The target is a DUF4160 domain-containing protein from Spirosoma, possibly a single domain of it.

Target sequence: MPTVFTQAGLRFFFVMFDLLNEPFHIHVGDGGRKLCKYWIFADGVVQLADNQGFKQRELNNIEKTLAEQMPYIQETYGAYCTKNNIAVNYKIRRVA

Starting antibody Fv, with VH and VL each numbered sequentially: VH: EVQLVESGGGLVQPGGSLRLSCAASGFDFSKDAITWVRQAPGKGLEWIGYIIVGKPPAYYASWAKSRSTISRDTSKNTVYLQMGSLRAEDMAVYYCARLSIDFFPYIDAWGQGTTVTVSS VL: AIRMTQSPSSFSASTGDRVTITCQASESDPDALSWYQQKPGKAPKLLIYYADRRASGVPSRFSGSGSGTDFTLTISSLQPEDFATYYCAQLTNDVEPRLVFGGGTKVEIK

This is the structural model for those sequences.
Amino acid sequence: MPTVFTQAGLRFFFVMFDLLNEPFHIHVGDGGRKLCKYWIFADGVVQLADNQGFKQRELNNIEKTLAEQMPYIQETYGAYCTKNNIAVNYKIRRVA
Amino acid sequence: EVQLVESGGGLVQPGGSLRLSCAASGFDFSKDAITWVRQAPGKGLEWIGYIIVGKPPAYYASWAKSRSTISRDTSKNTVYLQMGSLRAEDMAVYYCARLSIDFFPYIDAWGQGTTVTVSS
Amino acid sequence: AIRMTQSPSSFSASTGDRVTITCQASESDPDALSWYQQKPGKAPKLLIYYADRRASGVPSRFSGSGSGTDFTLTISSLQPEDFATYYCAQLTNDVEPRLVFGGGTKVEIK
Repeated sequence: MPTVFTQAGLRFFFVMFDLLNEPFHIHVGDGGRKLCKYWIFADGVVQLADNQGFKQRELNNIEKTLAEQMPYIQETYGAYCTKNNIAVNYKIRRVA
Repeated sequence: EVQLVESGGGLVQPGGSLRLSCAASGFDFSKDAITWVRQAPGKGLEWIGYIIVGKPPAYYASWAKSRSTISRDTSKNTVYLQMGSLRAEDMAVYYCARLSIDFFPYIDAWGQGTTVTVSS
Repeated sequence: AIRMTQSPSSFSASTGDRVTITCQASESDPDALSWYQQKPGKAPKLLIYYADRRASGVPSRFSGSGSGTDFTLTISSLQPEDFATYYCAQLTNDVEPRLVFGGGTKVEIK
């Protein structure tokens, strides 16, 4: 089961098919029509990839939660990759 | 506009093999997956396998793994299905389809199908 | 292994009827289910994705609902072009993702 954790009525989870096809990211859903997706860089910074229905204040709160839980999120991803013999695939950060 | 066109169907003998092509256009060949699905006469849909077009390897249903190969030729935007040791139960319409990778995967485009007939 | 049990396998209905088709997954994955329509001699066509979202161009009489293991496709007022076979499908969310189809539901003219 790909749920990483739940907090404040939101489910934070991986979609395994997507992780086989794309750089590391996490999905967030409210159990209804609100869904978003964040890229996760190796240094723990996140970037909004897509959003359906979350308002900006909700996204700000989600990003705060992601920052707070990042060690656990990255550890969970790393353990999954090791268990399944999959190379970690973090999104490459563009240097400004 | 996503388009998927299967070819290579026809009459084969038991014990023979098939090689089907799926010509794809209208989407990012480096990101999406192409899946093969078949349908025997009067039966439901049966998954065979998929390939993430930019990222091998392919993945297969357990019944298909020992005798099937899904491959790609990115220069031709084409995915192939090869299957050996054909039997009567392999008689079917073979479809290729695109698996979208947005939030959750689902099939958002189907080819027209190509028919494989296995004669005794 | 995940199984998709679709019911009924077939039934007869009249134009104007409200039609309900169900799909039960052996494992819970509430946001991954899709519905497809297939007419004889044609390829399947996407109707519903993410359990309850209509694909582009699909009439509003089609709706999907459900979560967990139990999902429903509803046609609120059956039209002549809706006599077809309907399939549910799910891509499993595990270490080796697999595409699983329901057995299909044939909607026939009464």

All structures and binding effects described here come from computation, and none has been measured.

The first design carries VL R53Y, in CDR-L2, and is expected to reduce affinity relative to the start. The arginine hydrogen bonds to the backbone of target R33 and to target Q52. With tyrosine, the model cannot place the antibody reliably. A rigid ring with a single hydroxyl probably cannot replace a long, flexible side chain with several hydrogen bond donors. The start remains the incumbent.

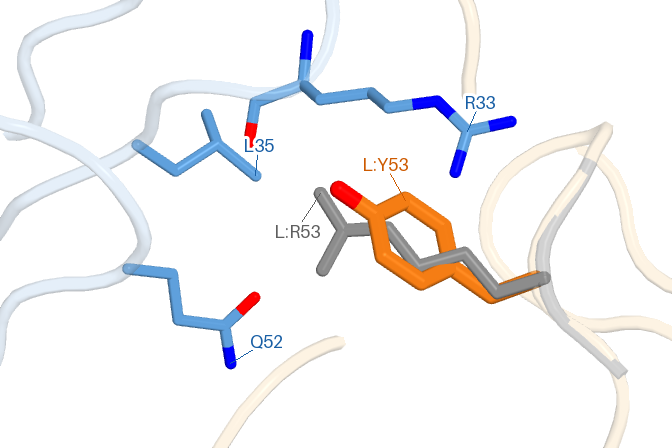
VL R53Y, overlaid on the earlier design's pose near target R33, L35 and Q52, with the old side chain gray, the new one orange and target residues blue. Only one of the repeated predictions is pictured each time, with dashes for its possible hydrogen bonds; the description keeps to bonds found in a majority of the models.

VH I52F, in CDR-H2, is expected to enhance affinity. Isoleucine lies against L20 and N21 in a target helix, and phenylalanine keeps both while also reaching F17. The larger ring plausibly covers more of this mostly hydrophobic surface. Elsewhere, VH Y59 meets target L20, VL P97 meets target M16, and VL D52 gains a backbone hydrogen bond with target R33, although VH I101 loses target N21 and VH F103 loses target H27. This design becomes the incumbent.

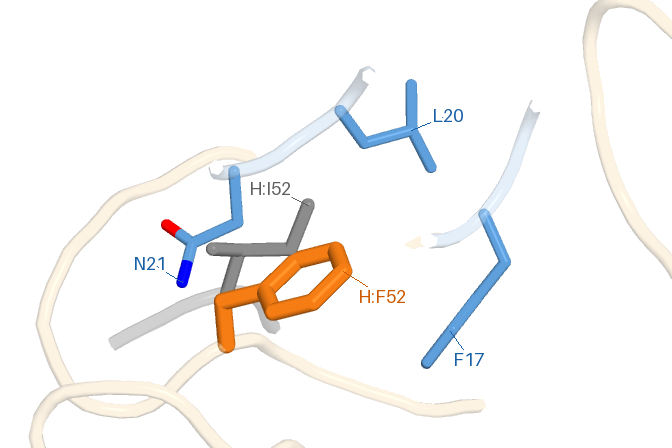
VH I52F beside target F17, L20 and N21.

Combining VH F103M with VL Y50S is expected to reduce affinity sharply. In the incumbent, VH F103 of CDR-H3 rests on target strand residues L35, C36, K37, D50, N51 and Q52, while VL Y50 of CDR-L2 also covers L35. The variant has no dependable binding geometry. Trading two rings for a flexible chain and a small polar group probably leaves this patch poorly filled, but neither change can be blamed individually.

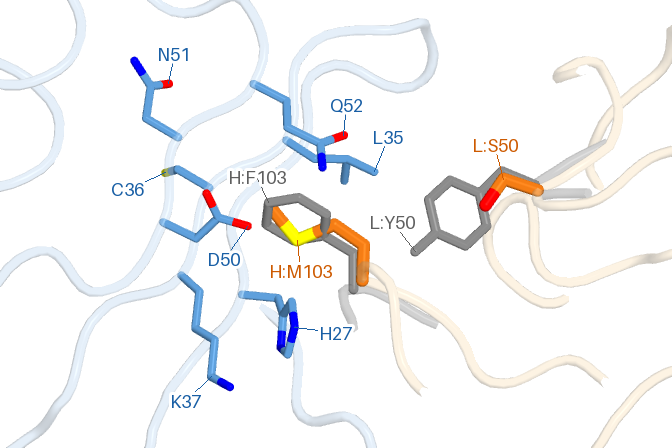
VH F103M and VL Y50S with target H27, L35, C36, K37, D50, N51 and Q52.

A large drop in affinity is expected from VL R53T together with VL N93M. The arginine lies along target R33, despite their shared charge, and hydrogen bonds to its backbone and to target Q52. VL N93, in CDR-L3, touches target P2 and hydrogen bonds to the backbone of target F14 and M16. The new complex cannot be modelled with confidence. Threonine is probably too short and methionine lacks the polar amide, so either or both could be responsible.

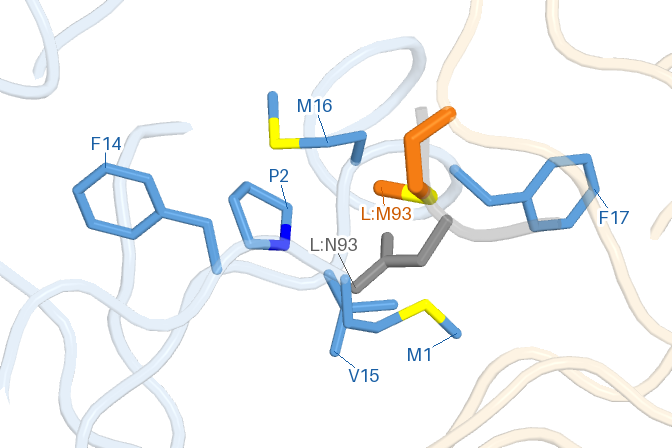
VL N93M near target M1, P2, F14, V15, M16 and F17.

The next design pairs VH F52R with VL R53N and is expected to reduce affinity greatly. It puts a charge where the VH ring covers target F17, L20 and N21, and shortens the VL side chain that reaches target R33 and Q52. Its placement on the target is uncertain, so no new contacts can be read. Poorer hydrophobic fit and lost hydrogen bonds are both plausible causes.

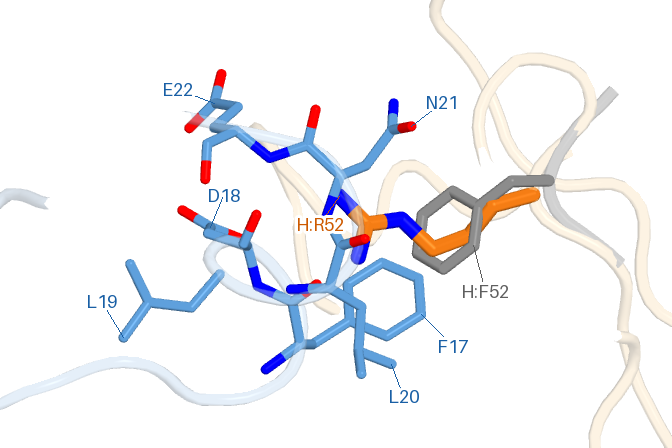
VH F52R, superimposed on the earlier design's pose, with target F17, D18, L19, L20, N21 and E22.

For VH Y59F plus VL P97I, the expected reduction in affinity is also large. VH Y59 in CDR-H2 touches target L20, and VL P97 in CDR-L3 sits against target M16, F17 and L20. No reliable pose emerges for the variant. The VH change removes only a hydroxyl, whereas replacing proline alters both side-chain shape and backbone restraint. That makes the proline a reasonable suspect, though the pair does not isolate it.

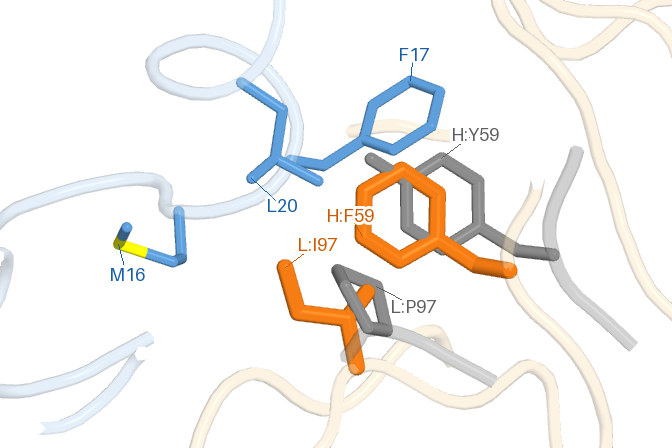
VL P97I and VH Y59F around target M16, F17 and L20.

VL N93D on its own is expected to reduce affinity. The contact with target P2 and the hydrogen bonds to the F14 and M16 backbone give way to contact with target M1 and a hydrogen bond to its backbone. VH F103 gains target H27 and VH F104 gains target M1, while VL V95 loses target Y80. Aspartate matches asparagine in size, but its charged side chain cannot donate a hydrogen bond. Methionine also lacks a donor, which suggests that the amide is what suits this site.

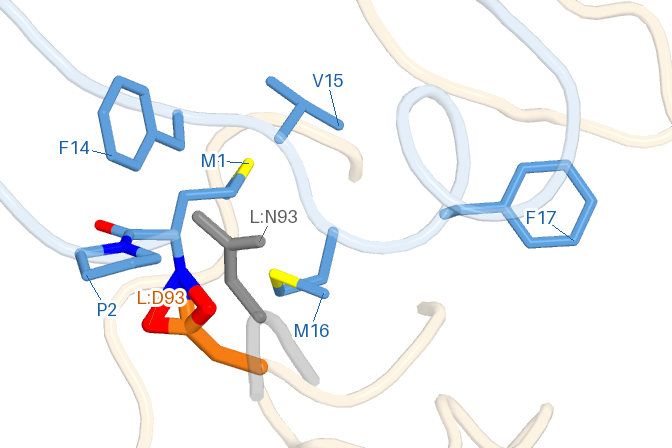
VL N93D with target M1, P2, F14, V15, M16 and F17.

Together, VH P57H and VH D102G are expected to enhance affinity. Position 57, in CDR-H2, makes no consistent contact as either residue. VH D102, in CDR-H3, sits close to the equally negative target D50, whereas glycine only grazes target D18, H27 and K37. Relief of charge repulsion is the likeliest explanation, but an indirect contribution from the histidine cannot be excluded. Both changes pass into the new incumbent.

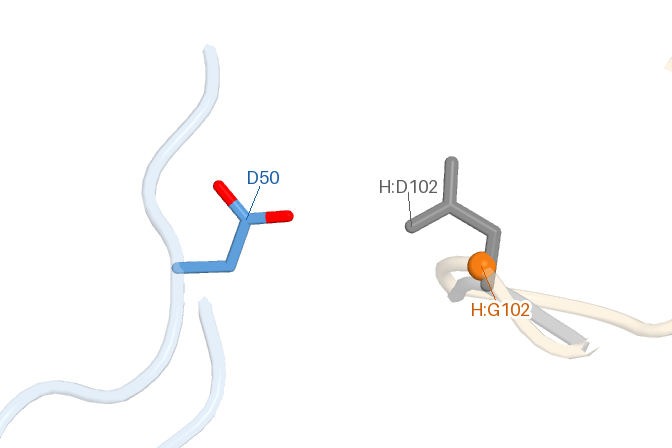
VH D102G and target D50.

VH F104L with VL R53G is expected to reduce affinity substantially. In CDR-H3, leucine keeps the phenylalanine's contacts with target F13, V15 and L35 but no longer reaches M1. Glycine gives up all of the arginine's interactions with target R33 and Q52. VL N93 also loses its close contact with target M16, and VL V95 with target Y80. The missing arginine fits the earlier losses at that position, although the smaller VH side chain may share the cost.

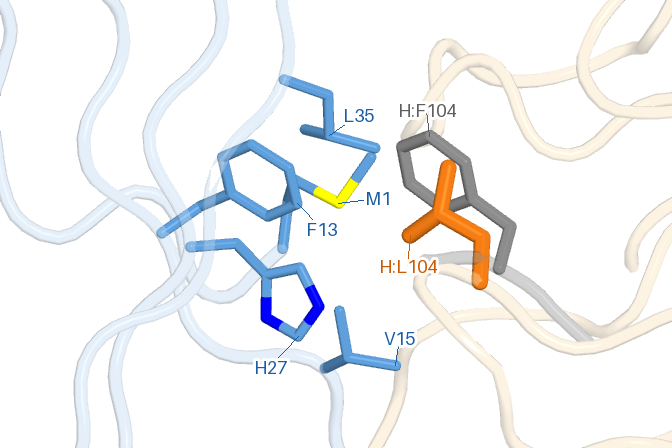
VH F104L among target M1, F13, V15, H27 and L35.

With VH A33R, in CDR-H1, affinity is expected to fall. Arginine keeps the alanine's contact with target F17 and adds a salt bridge to target D18, and VH F103 picks up target H27. However, VH K31 loses its backbone hydrogen bond with target N21, and VL D52 loses its salt bridge with target R33. The new ion pair apparently does not repay the cost of fitting a long, charged residue beside F17.

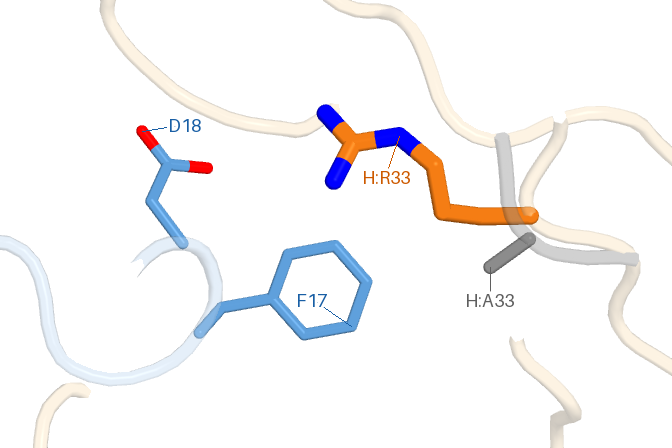
VH A33R next to target F17 and D18.

VH G54S, in CDR-H2, is expected to leave affinity about the same. Glycine has no lasting contact, while serine hydrogen bonds to target N21, and VH S30 gains a backbone hydrogen bond with the same residue. These bonds may merely replace ones to water, for little net benefit. The incumbent keeps its glycine.

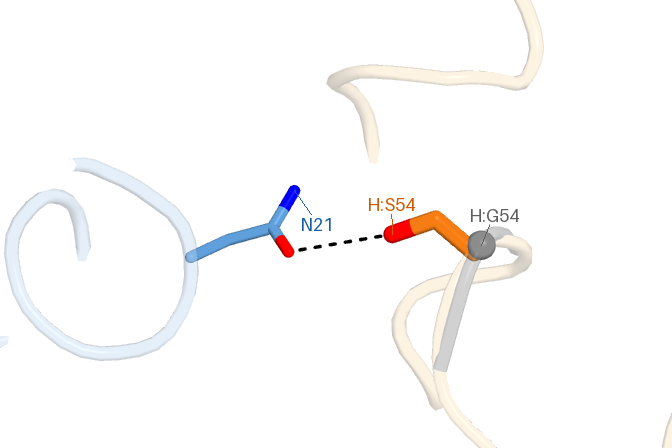
VH G54S and target N21.

Little change in affinity is expected from VL D29L, in CDR-L1. Aspartate touches target M1, but leucine finds no stable partner, and elsewhere VL V95 gains a backbone hydrogen bond with target Y80. The contact with the target's N-terminal residue seems dispensable, and the added hydrophobic surface goes unused. The change is not carried forward.

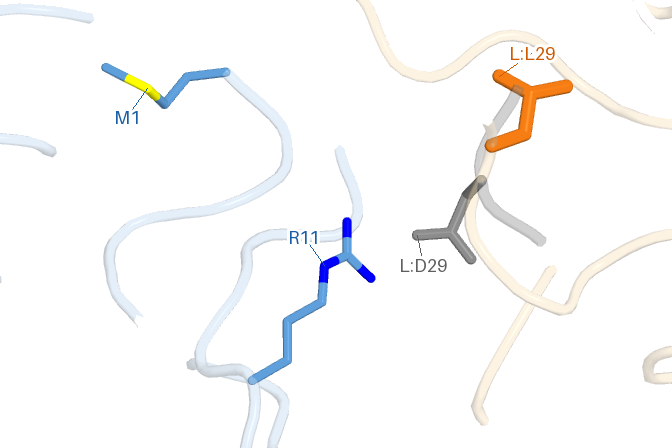
VL D29L near target M1 and R11.

VH Y50V, in CDR-H2, is expected to reduce affinity severely. The tyrosine lies against target F17, and with valine the model no longer settles on a trustworthy complex. Valine is hydrophobic but short and branched, so it probably leaves a gap where the ring meets F17.

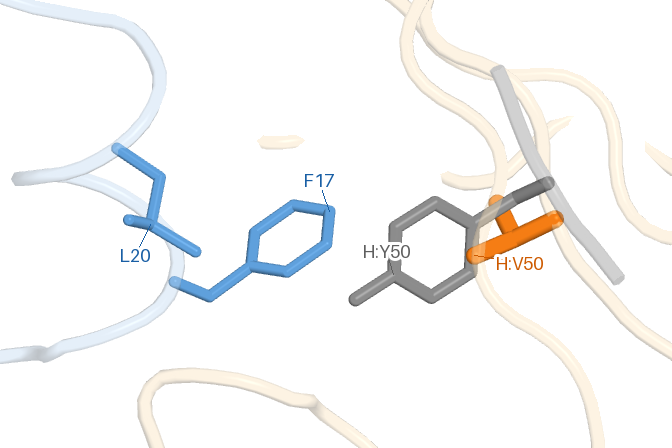
VH Y50V with target F17 and L20.

At the same position, VH Y50R is expected to reduce affinity, though less than valine. Arginine still contacts target F17, but VH Y59 loses target L20. Its length and flat guanidinium group may partly imitate tyrosine while bringing charge to a hydrophobic site. Taken together, the two variants suggest that this position needs both reach and a neutral ring.

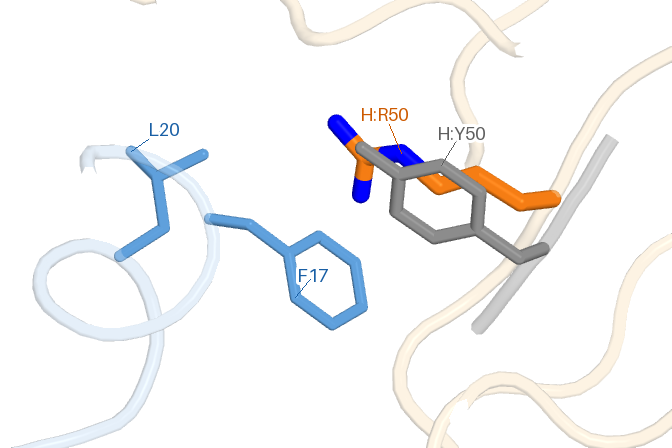
VH Y50R with target F17 and L20.

Affinity is expected to hold roughly steady with VH K55N, in CDR-H2. Lysine hydrogen bonds to the backbone of target L20 and lies against N21, whereas asparagine only brushes them. VH Y50 gains target L20, VL V95 gains a backbone hydrogen bond with target Y80, and the backbone hydrogen bond with target N21 shifts from VH K31 to VH S30. These exchanges may cancel, or the lysine may simply contribute little. The incumbent stands.

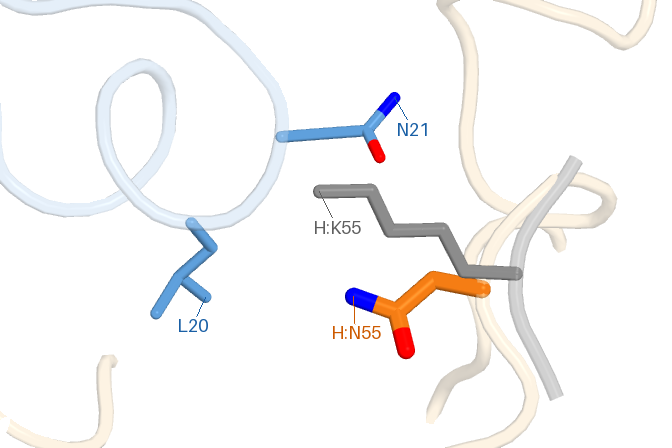
VH K55N beside target L20 and N21.

VH D32Y, in CDR-H1, is expected to enhance affinity. Neither residue makes sustained contact with the target. Elsewhere, VH F103 gains target H27 and VL V95 gains a backbone hydrogen bond with target Y80, while VH K31 loses its bond with target N21 and VL N93 loses some contact with target M16. These mixed shifts do not explain the gain, which may arise indirectly through loop shape or charge. The design becomes the incumbent.

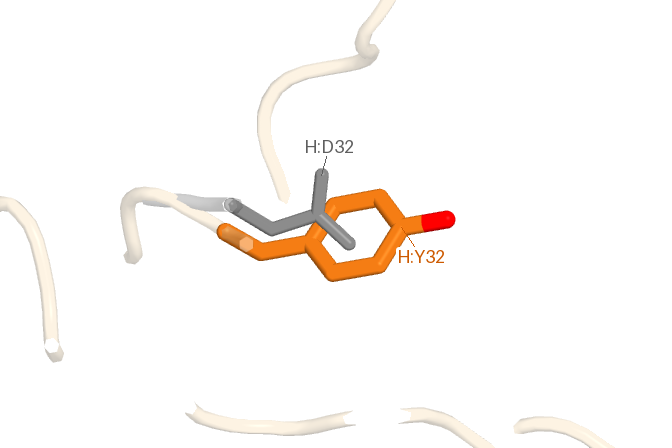
VH D32Y, with no target residue close enough to be drawn.

This incumbent is the best design overall. It carries VH D32Y, I52F, P57H and D102G with VL unchanged, has a confidently modelled interface, and is expected to enhance affinity greatly over the start.

Final sequence: VH: EVQLVESGGGLVQPGGSLRLSCAASGFDFSKYAITWVRQAPGKGLEWIGYIFVGKPHAYYASWAKSRSTISRDTSKNTVYLQMGSLRAEDMAVYYCARLSIGFFPYIDAWGQGTTVTVSS VL: AIRMTQSPSSFSASTGDRVTITCQASESDPDALSWYQQKPGKAPKLLIYYADRRASGVPSRFSGSGSGTDFTLTISSLQPEDFATYYCAQLTNDVEPRLVFGGGTKVEIK

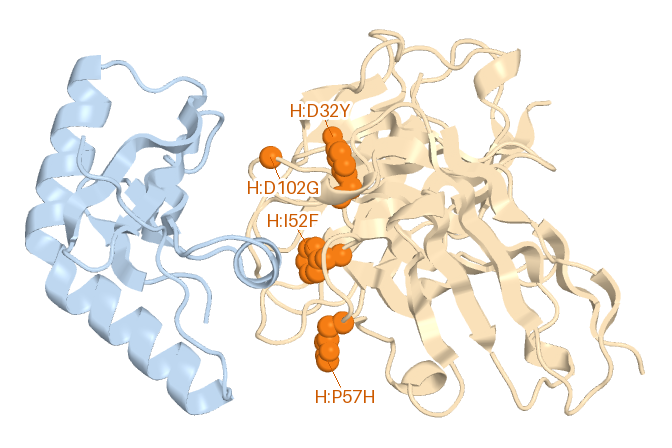
The whole final complex, with the target pale blue, the antibody pale orange and the side chains that differ from the start as orange spheres.

The predictions favor a binder that covers two largely hydrophobic areas of this target. Around helical F17 and L20, they favor aromatic rings at VH 50 and 52, supported by VH Y59, L99 and P105 and VL L91 and P97. Over the patch around target L35, they favor keeping VH F103, VH F104 and VL Y50, although these were changed only in pairs.

The preferred polar anchors are arginine at VL 53, reaching target Q52 and the R33 backbone, and asparagine at VL 93, bonding to the backbone of target F14 and M16. Near target D50, the favored design has glycine at VH 102, which makes a backbone hydrogen bond with target K37 in the final model. Tyrosine at VH 32 is favored for reasons the contacts leave open.

The predictions argue against shrinking the central aromatic residues, placing arginine beside target F17 or replacing either polar anchor, and more tentatively against an acid near target D50. The changes tried at VH 54, VH 55 and VL 29 make little predicted difference, and an added hydrogen bond or salt bridge does not by itself promise higher predicted affinity.